Interviewer: What surface does this nanobody cover on its target, a DinB-like domain-containing protein from Anaerolineae?

Target: MLDQTDTQTILAQYANGPSLLGSALAGLCETDLDLALSVDSWTIRQIVHHTVDGDDLWKTCIKMALGNCNALFSLQWYTAKSQIEWAESWAYPQRGVAASLALYSANRRHIVDLLEHVPNACEKTIRFQPSAKPEMCITVLDVIELHVRHLAEHIESIQAIRKVYGV

Starting binder: EVQLVESGGGLVQAGGSLRLSCAASGSIDSDDIMGWYRQAPGKQRVVVASIYSGIIKDYSNSVKGRFTISRDNAKNTVYLQMNSLKPEDTAVYYCWLEAQGGKEYWGQGTQVTVSS

In silico complex, binder last:
Amino acid sequence: MLDQTDTQTILAQYANGPSLLGSALAGLCETDLDLALSVDSWTIRQIVHHTVDGDDLWKTCIKMALGNCNALFSLQWYTAKSQIEWAESWAYPQRGVAASLALYSANRRHIVDLLEHVPNACEKTIRFQPSAKPEMCITVLDVIELHVRHLAEHIESIQAIRKVYGV
Amino acid sequence: EVQLVESGGGLVQAGGSLRLSCAASGSIDSDDIMGWYRQAPGKQRVVVASIYSGIIKDYSNSVKGRFTISRDNAKNTVYLQMNSLKPEDTAVYYCWLEAQGGKEYWGQGTQVTVSS
Repeated sequence: MLDQTDTQTILAQYANGPSLLGSALAGLCETDLDLALSVDSWTIRQIVHHTVDGDDLWKTCIKMALGNCNALFSLQWYTAKSQIEWAESWAYPQRGVAASLALYSANRRHIVDLLEHVPNACEKTIRFQPSAKPEMCITVLDVIELHVRHLAEHIESIQAIRKVYGV
Repeated sequence: EVQLVESGGGLVQAGGSLRLSCAASGSIDSDDIMGWYRQAPGKQRVVVASIYSGIIKDYSNSVKGRFTISRDNAKNTVYLQMNSLKPEDTAVYYCWLEAQGGKEYWGQGTQVTVSS
């Protein structure tokens, strides 16, 4: 069990996510968003949409856990296709990022508000089915930690692209 | 095509520790699900530990607090640290991976034997 100090640190990192993503994008013009390390890798634009859509999917998981620990949160519909296929299905290359960034900020504020008012929120559990086979029992804190680390990984990817192109 | 290669099995006295490793060759995504199953003699293969995206972990009740799963995404390797081993942990341990798109891969298994 994480102690209360470790939990507060991770929650603060979670709440700061929109600021961190905004800082990673600071100074880029619209055409910079189409930069990628190779023709076969994601652009900055696509990384942003992917980050936001992942966060939005897992926002629902958190809310399910807070309301009904016996509910099943399944990602089978999502893991049945590759992330490249989802980027095409959700038109990542064609969309500006403003709407996605607004959603990300709103979702993070909404979840932080819930966590502050639901007793023992971080300890709440849910049944999670990532694929056809193993169901996992996970906590709200597990989901928070996932999205802190997932954002950090995507920011590293954005920064790598910026470094290569000097932007 | 993915191949899974386990290592680290063996004979150990009760109370001891072992670390299992499973290296994945081929193209895998950091968001894949990996884990360990075990099969005791005469029993069905059952999940021991799972890891999603290198971060979210779950354990069977019989191993919670004693076993730790982890993943090194740079090496495409999953580990199972097994502490406070009991004779009941004796089994063939299988590494398992489910890729996005739903395809499953299994290792050949590694024997763990815990003596009294």

Designer: It covers a hydrophobic patch, including target W58, F128, M136, I138 and L146, and the more polar stretches around target T79 and K133. CDR2 takes the patch and CDR3 the polar stretches. Numbering runs sequentially along each chain. All structures and outcomes here are computed predictions, not assay measurements.

Interviewer: If the binder took Y52->Q + S53->M + I55->Q, would binding suffer?

Designer: Yes, predicted binding falls sharply. Y52 rests on the hydrophobic patch, I55 meets target E145, L146 and R149, and S53 grazes L146. Polar glutamines probably cover this surface poorly, but the variant has no reliable pose to check.

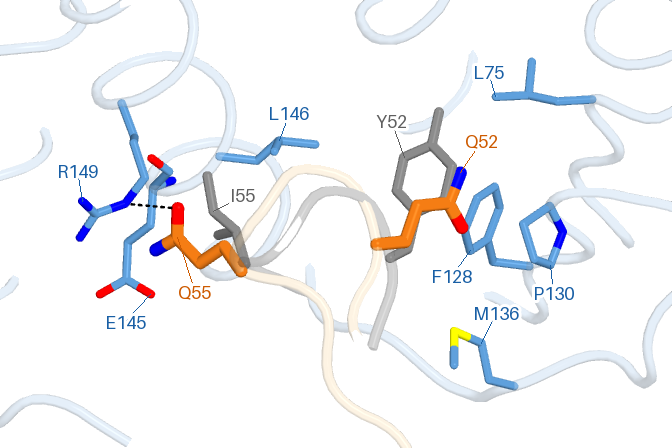
Y52->Q and I55->Q near target F128, M136 and L146, with old side chains gray, new ones orange and target residues blue. Only one of the repeated predictions is pictured each time, with dashes for its possible hydrogen bonds; the text goes by what most predictions agree on, which may be fewer bonds.

Interviewer: Would you expect G101->F to loosen the hold?

Designer: Yes, the modelled hold loosens. This CDR3 position keeps its backbone hydrogen bond with target T79 and adds contact with A80, K81 and S82, but binder D31 loses its hydrogen bond to target Q83. The bulk may shift the fit.

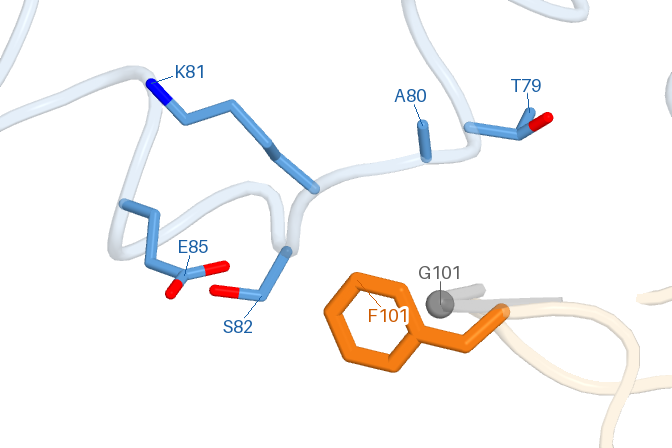
G101->F beside target T79, A80, K81 and S82.

Interviewer: With S50->N + I56->V + G101->H, which way would binding move?

Designer: Downward, by prediction. I56 touches target W58, I138, D142 and L146, whereas the shorter valine reaches only I138. N50 barely meets target M136, and H101 trades the T79 bond for one to target A80's backbone. Any of these could contribute.

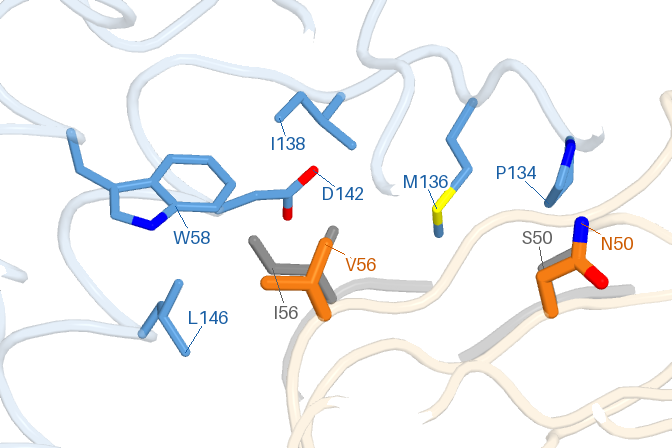
I56->V and S50->N near target W58, M136 and I138.

Interviewer: Does D58->E + G101->F outperform the running best?

Designer: No, it is predicted to underperform badly, with no dependable pose. Binder D58 lies against target M136 and hydrogen-bonds to C137's backbone. Since F101 alone costs less, glutamate's extra length may spoil that bond.

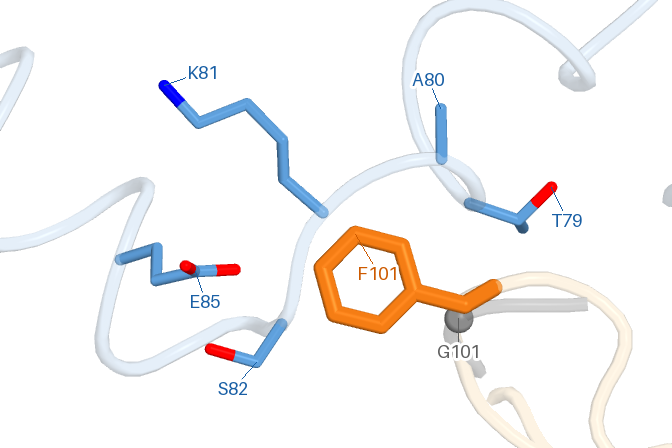
G101->F near target T79, K81 and S82.

Interviewer: Would binding suffer with E104->Y?

Designer: Yes, in the model it does. E104 in CDR3 forms a salt bridge with target K133, which neutral tyrosine only brushes. The lost charge pair probably outweighs a new hydrogen bond from binder Q100 to target Q83.

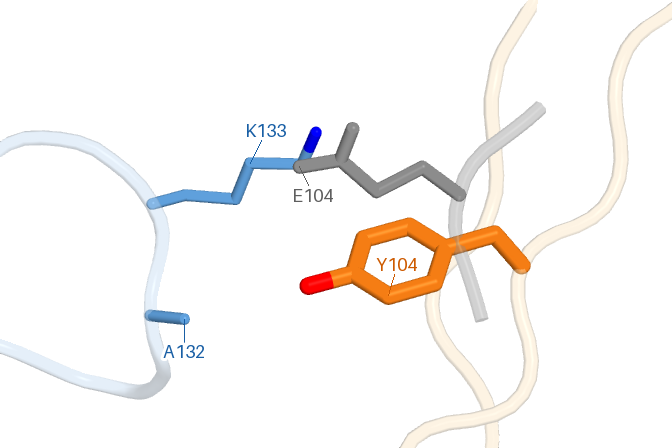
E104->Y beside target A132 and K133.

Interviewer: Would Q100->P loosen the hold?

Designer: No, the predicted hold is about the same. Contact moves from target T79 and Q83 to K81 and S82, suggesting glutamine is dispensable here. The starting design remains the running best.

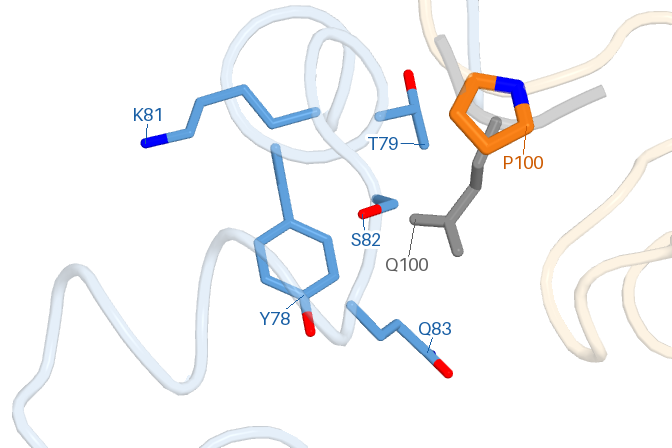
Q100->P near target T79, K81, S82 and Q83.

Interviewer: Suppose the running best acquires I55->V + E98->Y. Where does binding go?

Designer: Upward, the predictions say, and both substitutions carry forward. Valine keeps target L146 and R149 but releases E145. Tyrosine lies against target S131, where glutamate made a hydrogen bond. Binder Q100 also gains hydrogen bonds to target K81's backbone and Q83, so CDR3 may sit better, though neither substitution can be credited separately.

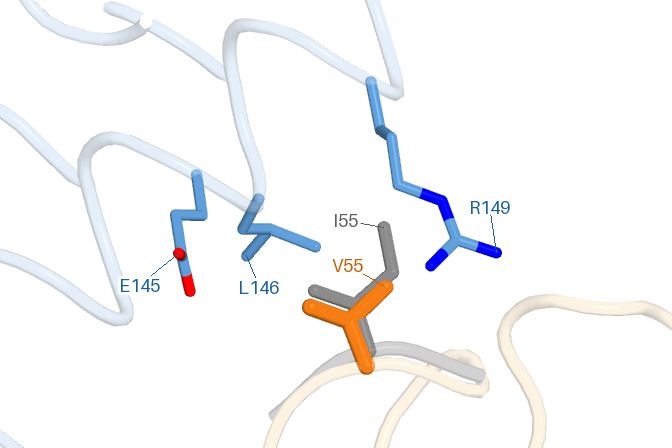
I55->V beside target E145, L146 and R149.

Interviewer: Does I33->D + S50->K + A99->L beat that new running best?

Designer: No, its computed binding is far weaker. I33 in CDR1 gives up target P130, and S50 gives up M136, while their replacements only skim the target. L99 finds no lasting contact. Charges probably suit those nonpolar partners poorly.

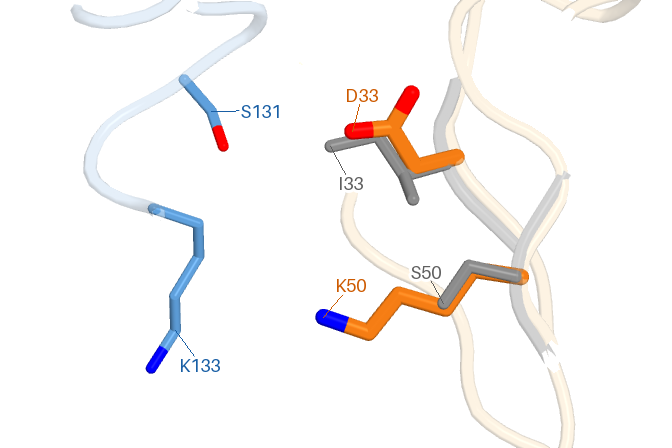
S50->K and I33->D near target S131 and K133, with the old binder laid onto the new pose.

Interviewer: If I33->W + Y52->W + Q100->T were made, would binding suffer?

Designer: Yes, severely, according to the prediction. W33 spreads from target P130 onto S131, K133 and M136, but W52 exchanges target W58 for T79, and T100 loses glutamine's hydrogen bonds. Two large rings may crowd the interface.

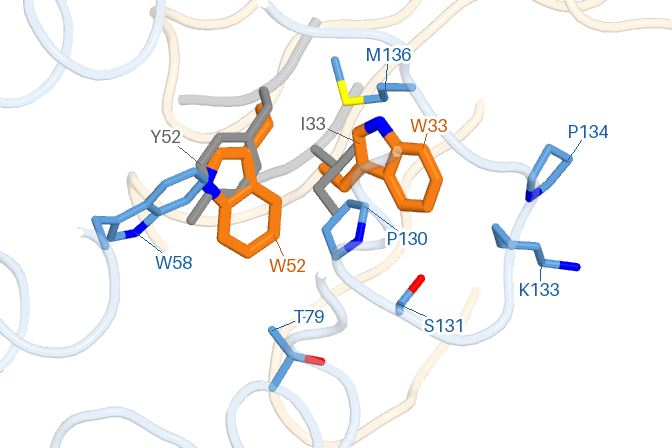
Y52->W and I33->W near target W58, T79, P130 and M136.

Interviewer: Would you expect G101->L to loosen the grip?

Designer: Yes, the modelled grip loosens greatly. Leucine retains the T79 backbone bond and reaches target K81 and S82, but binder Q100 loses target Y78, T79 and its bond to K81. A side chain here seems to disturb neighbouring contacts.

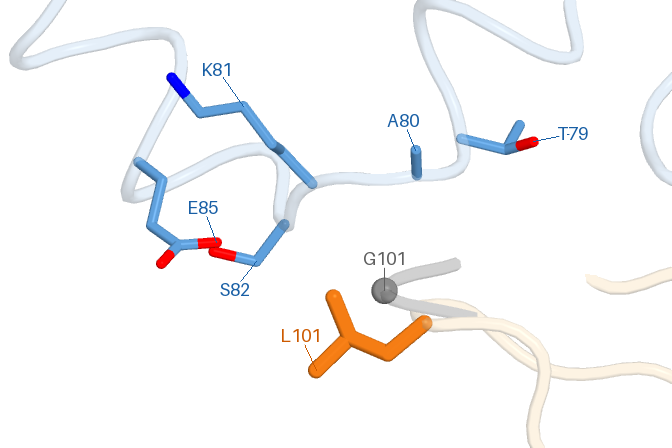
G101->L beside target T79, K81 and S82.

Interviewer: Which direction would I56->L move binding?

Designer: Upward, by prediction, so it joins the running best. Leucine keeps target W58, I138, D142 and L146 and adds F128, although binder S50 slips off target M136. Branching farther from the backbone probably fits this hydrophobic patch better.

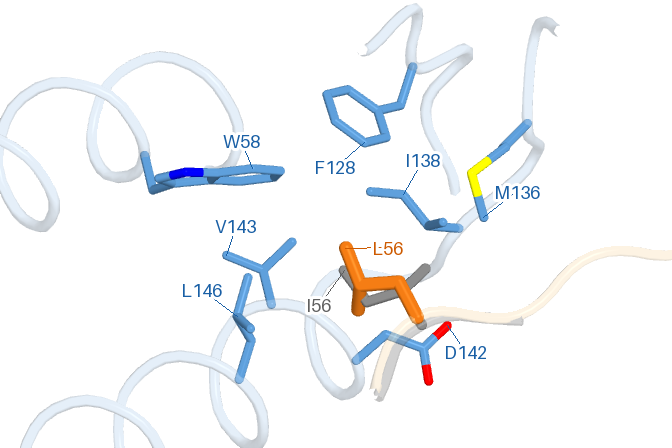
I56->L among target W58, F128, I138 and L146.

Interviewer: Does S30->N + A99->R + Q100->P outperform the running best?

Designer: Yes, it is predicted to, and all three stay. N30 grazes target E153, R99 has no steady partner, and P100 keeps T79 while surrendering glutamine's hydrogen bonds. Binder Y98 gains a bond to target T79's backbone, and binder D31 settles against Q83. Loop shape may matter, but proline alone was neutral earlier, and the contacts leave the cause unclear.

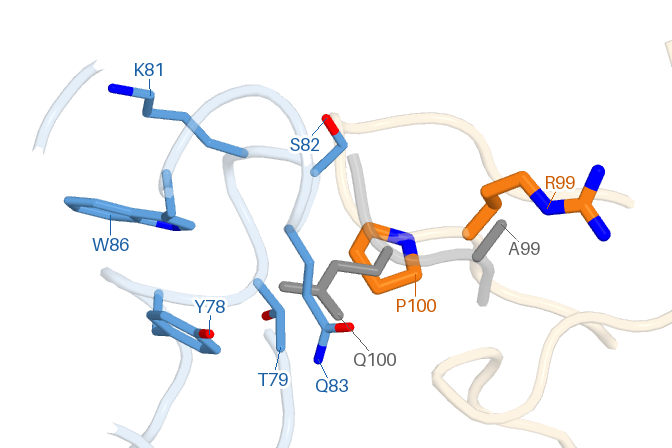
Q100->P and A99->R near target T79, K81 and Q83.

Interviewer: Would binding suffer under G101->I + G102->A?

Designer: Yes, predicted binding drops steeply. I101 keeps the T79 backbone bond and touches target S82, while A102 loses glycine's faint contact with T79 and A80. Binder Y98's bond to T79 also goes. The loop may need glycine's small size or flexibility.

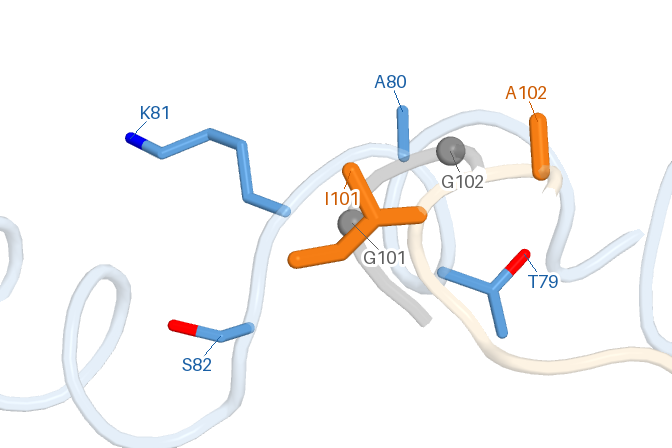
G101->I and G102->A beside target T79, A80 and S82.

Interviewer: Would you expect Y98->F + G101->R to loosen the hold?

Designer: Yes, the computed hold is much looser. Lacking the hydroxyl, F98 leaves target T79 for S131, A132 and K133. R101 lies along target A80 to S82 without glycine's backbone bond. Losing both links to T79 probably unseats CDR3.

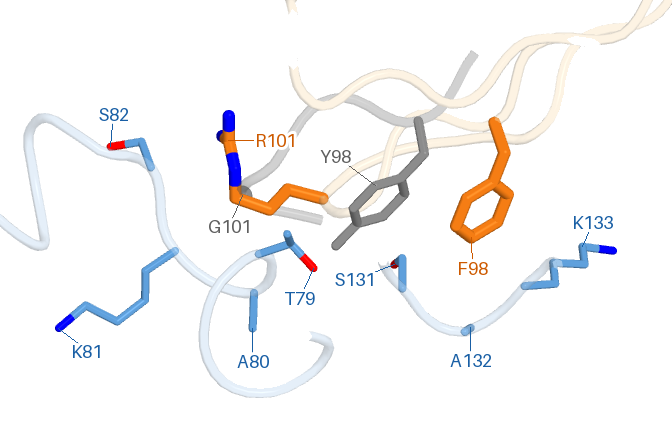
G101->R and Y98->F near target T79, K81, S131 and K133.

Interviewer: And with Y98->N, which way does binding move?

Designer: Downward, in the model. Asparagine hydrogen-bonds to target S131 but gives up T79, as does binder P100. Tyrosine's length apparently lets it bridge both target stretches.

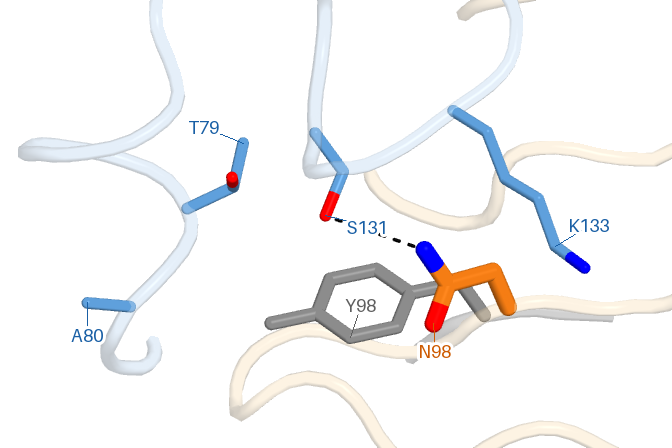
Y98->N near target T79 and S131.

Interviewer: Does Y52->V + L56->F outperform the running best?

Designer: No, it is expected to underperform. Valine keeps target P130 and M136 but loses W58 and F128. F56 retains leucine's partners and adds target V143. The lost ring at 52 is a plausible cause, though the two effects cannot be separated.

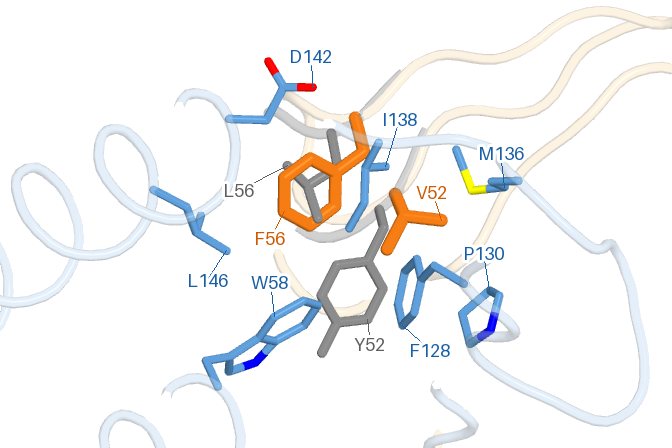
L56->F and Y52->V among target W58, F128, M136 and I138.

Interviewer: Which design comes out best overall?

Designer: The one carrying S30->N + I55->V + I56->L + E98->Y + A99->R + Q100->P. Its predicted binding is far better than the start's, with a confidently modelled interface.

Final binder: EVQLVESGGGLVQAGGSLRLSCAASGSIDNDDIMGWYRQAPGKQRVVVASIYSGVLKDYSNSVKGRFTISRDNAKNTVYLQMNSLKPEDTAVYYCWLYRPGGKEYWGQGTQVTVSS

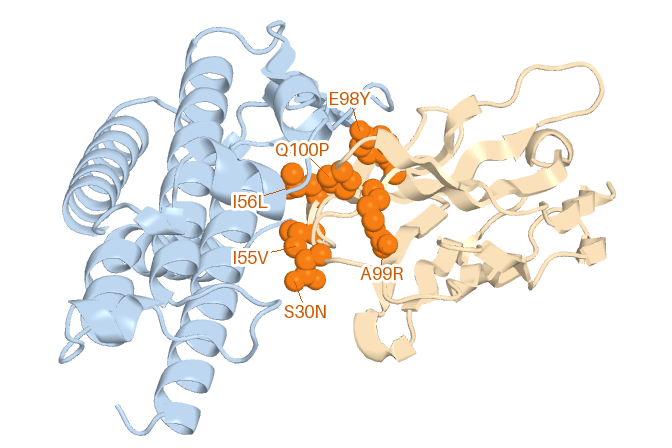
The final complex, with the target pale blue, the binder pale orange and side chains differing from the start as orange spheres.

Interviewer: What does this target want from a binder?

Designer: The predictions favor well-fitted coverage of its hydrophobic patch, with tyrosine at binder 52 and leucine at 56, flanked by aliphatic side chains at 33 and 55. Around that, they favor aspartate at binder 58 for target C137's backbone, glutamate at 104 for target K133, and tyrosine at 98 with glycine at 101 to hold target T79. Position 100 accepts glutamine or proline.

They disfavor bulk at 101, even when it adds contacts, and losing the charge at 104 or the reach at 98. Charges at 33 and 50, tryptophans at 33 and 52, and smaller residues at 52 or 56 also look unfavorable, though that evidence comes only from combined substitutions.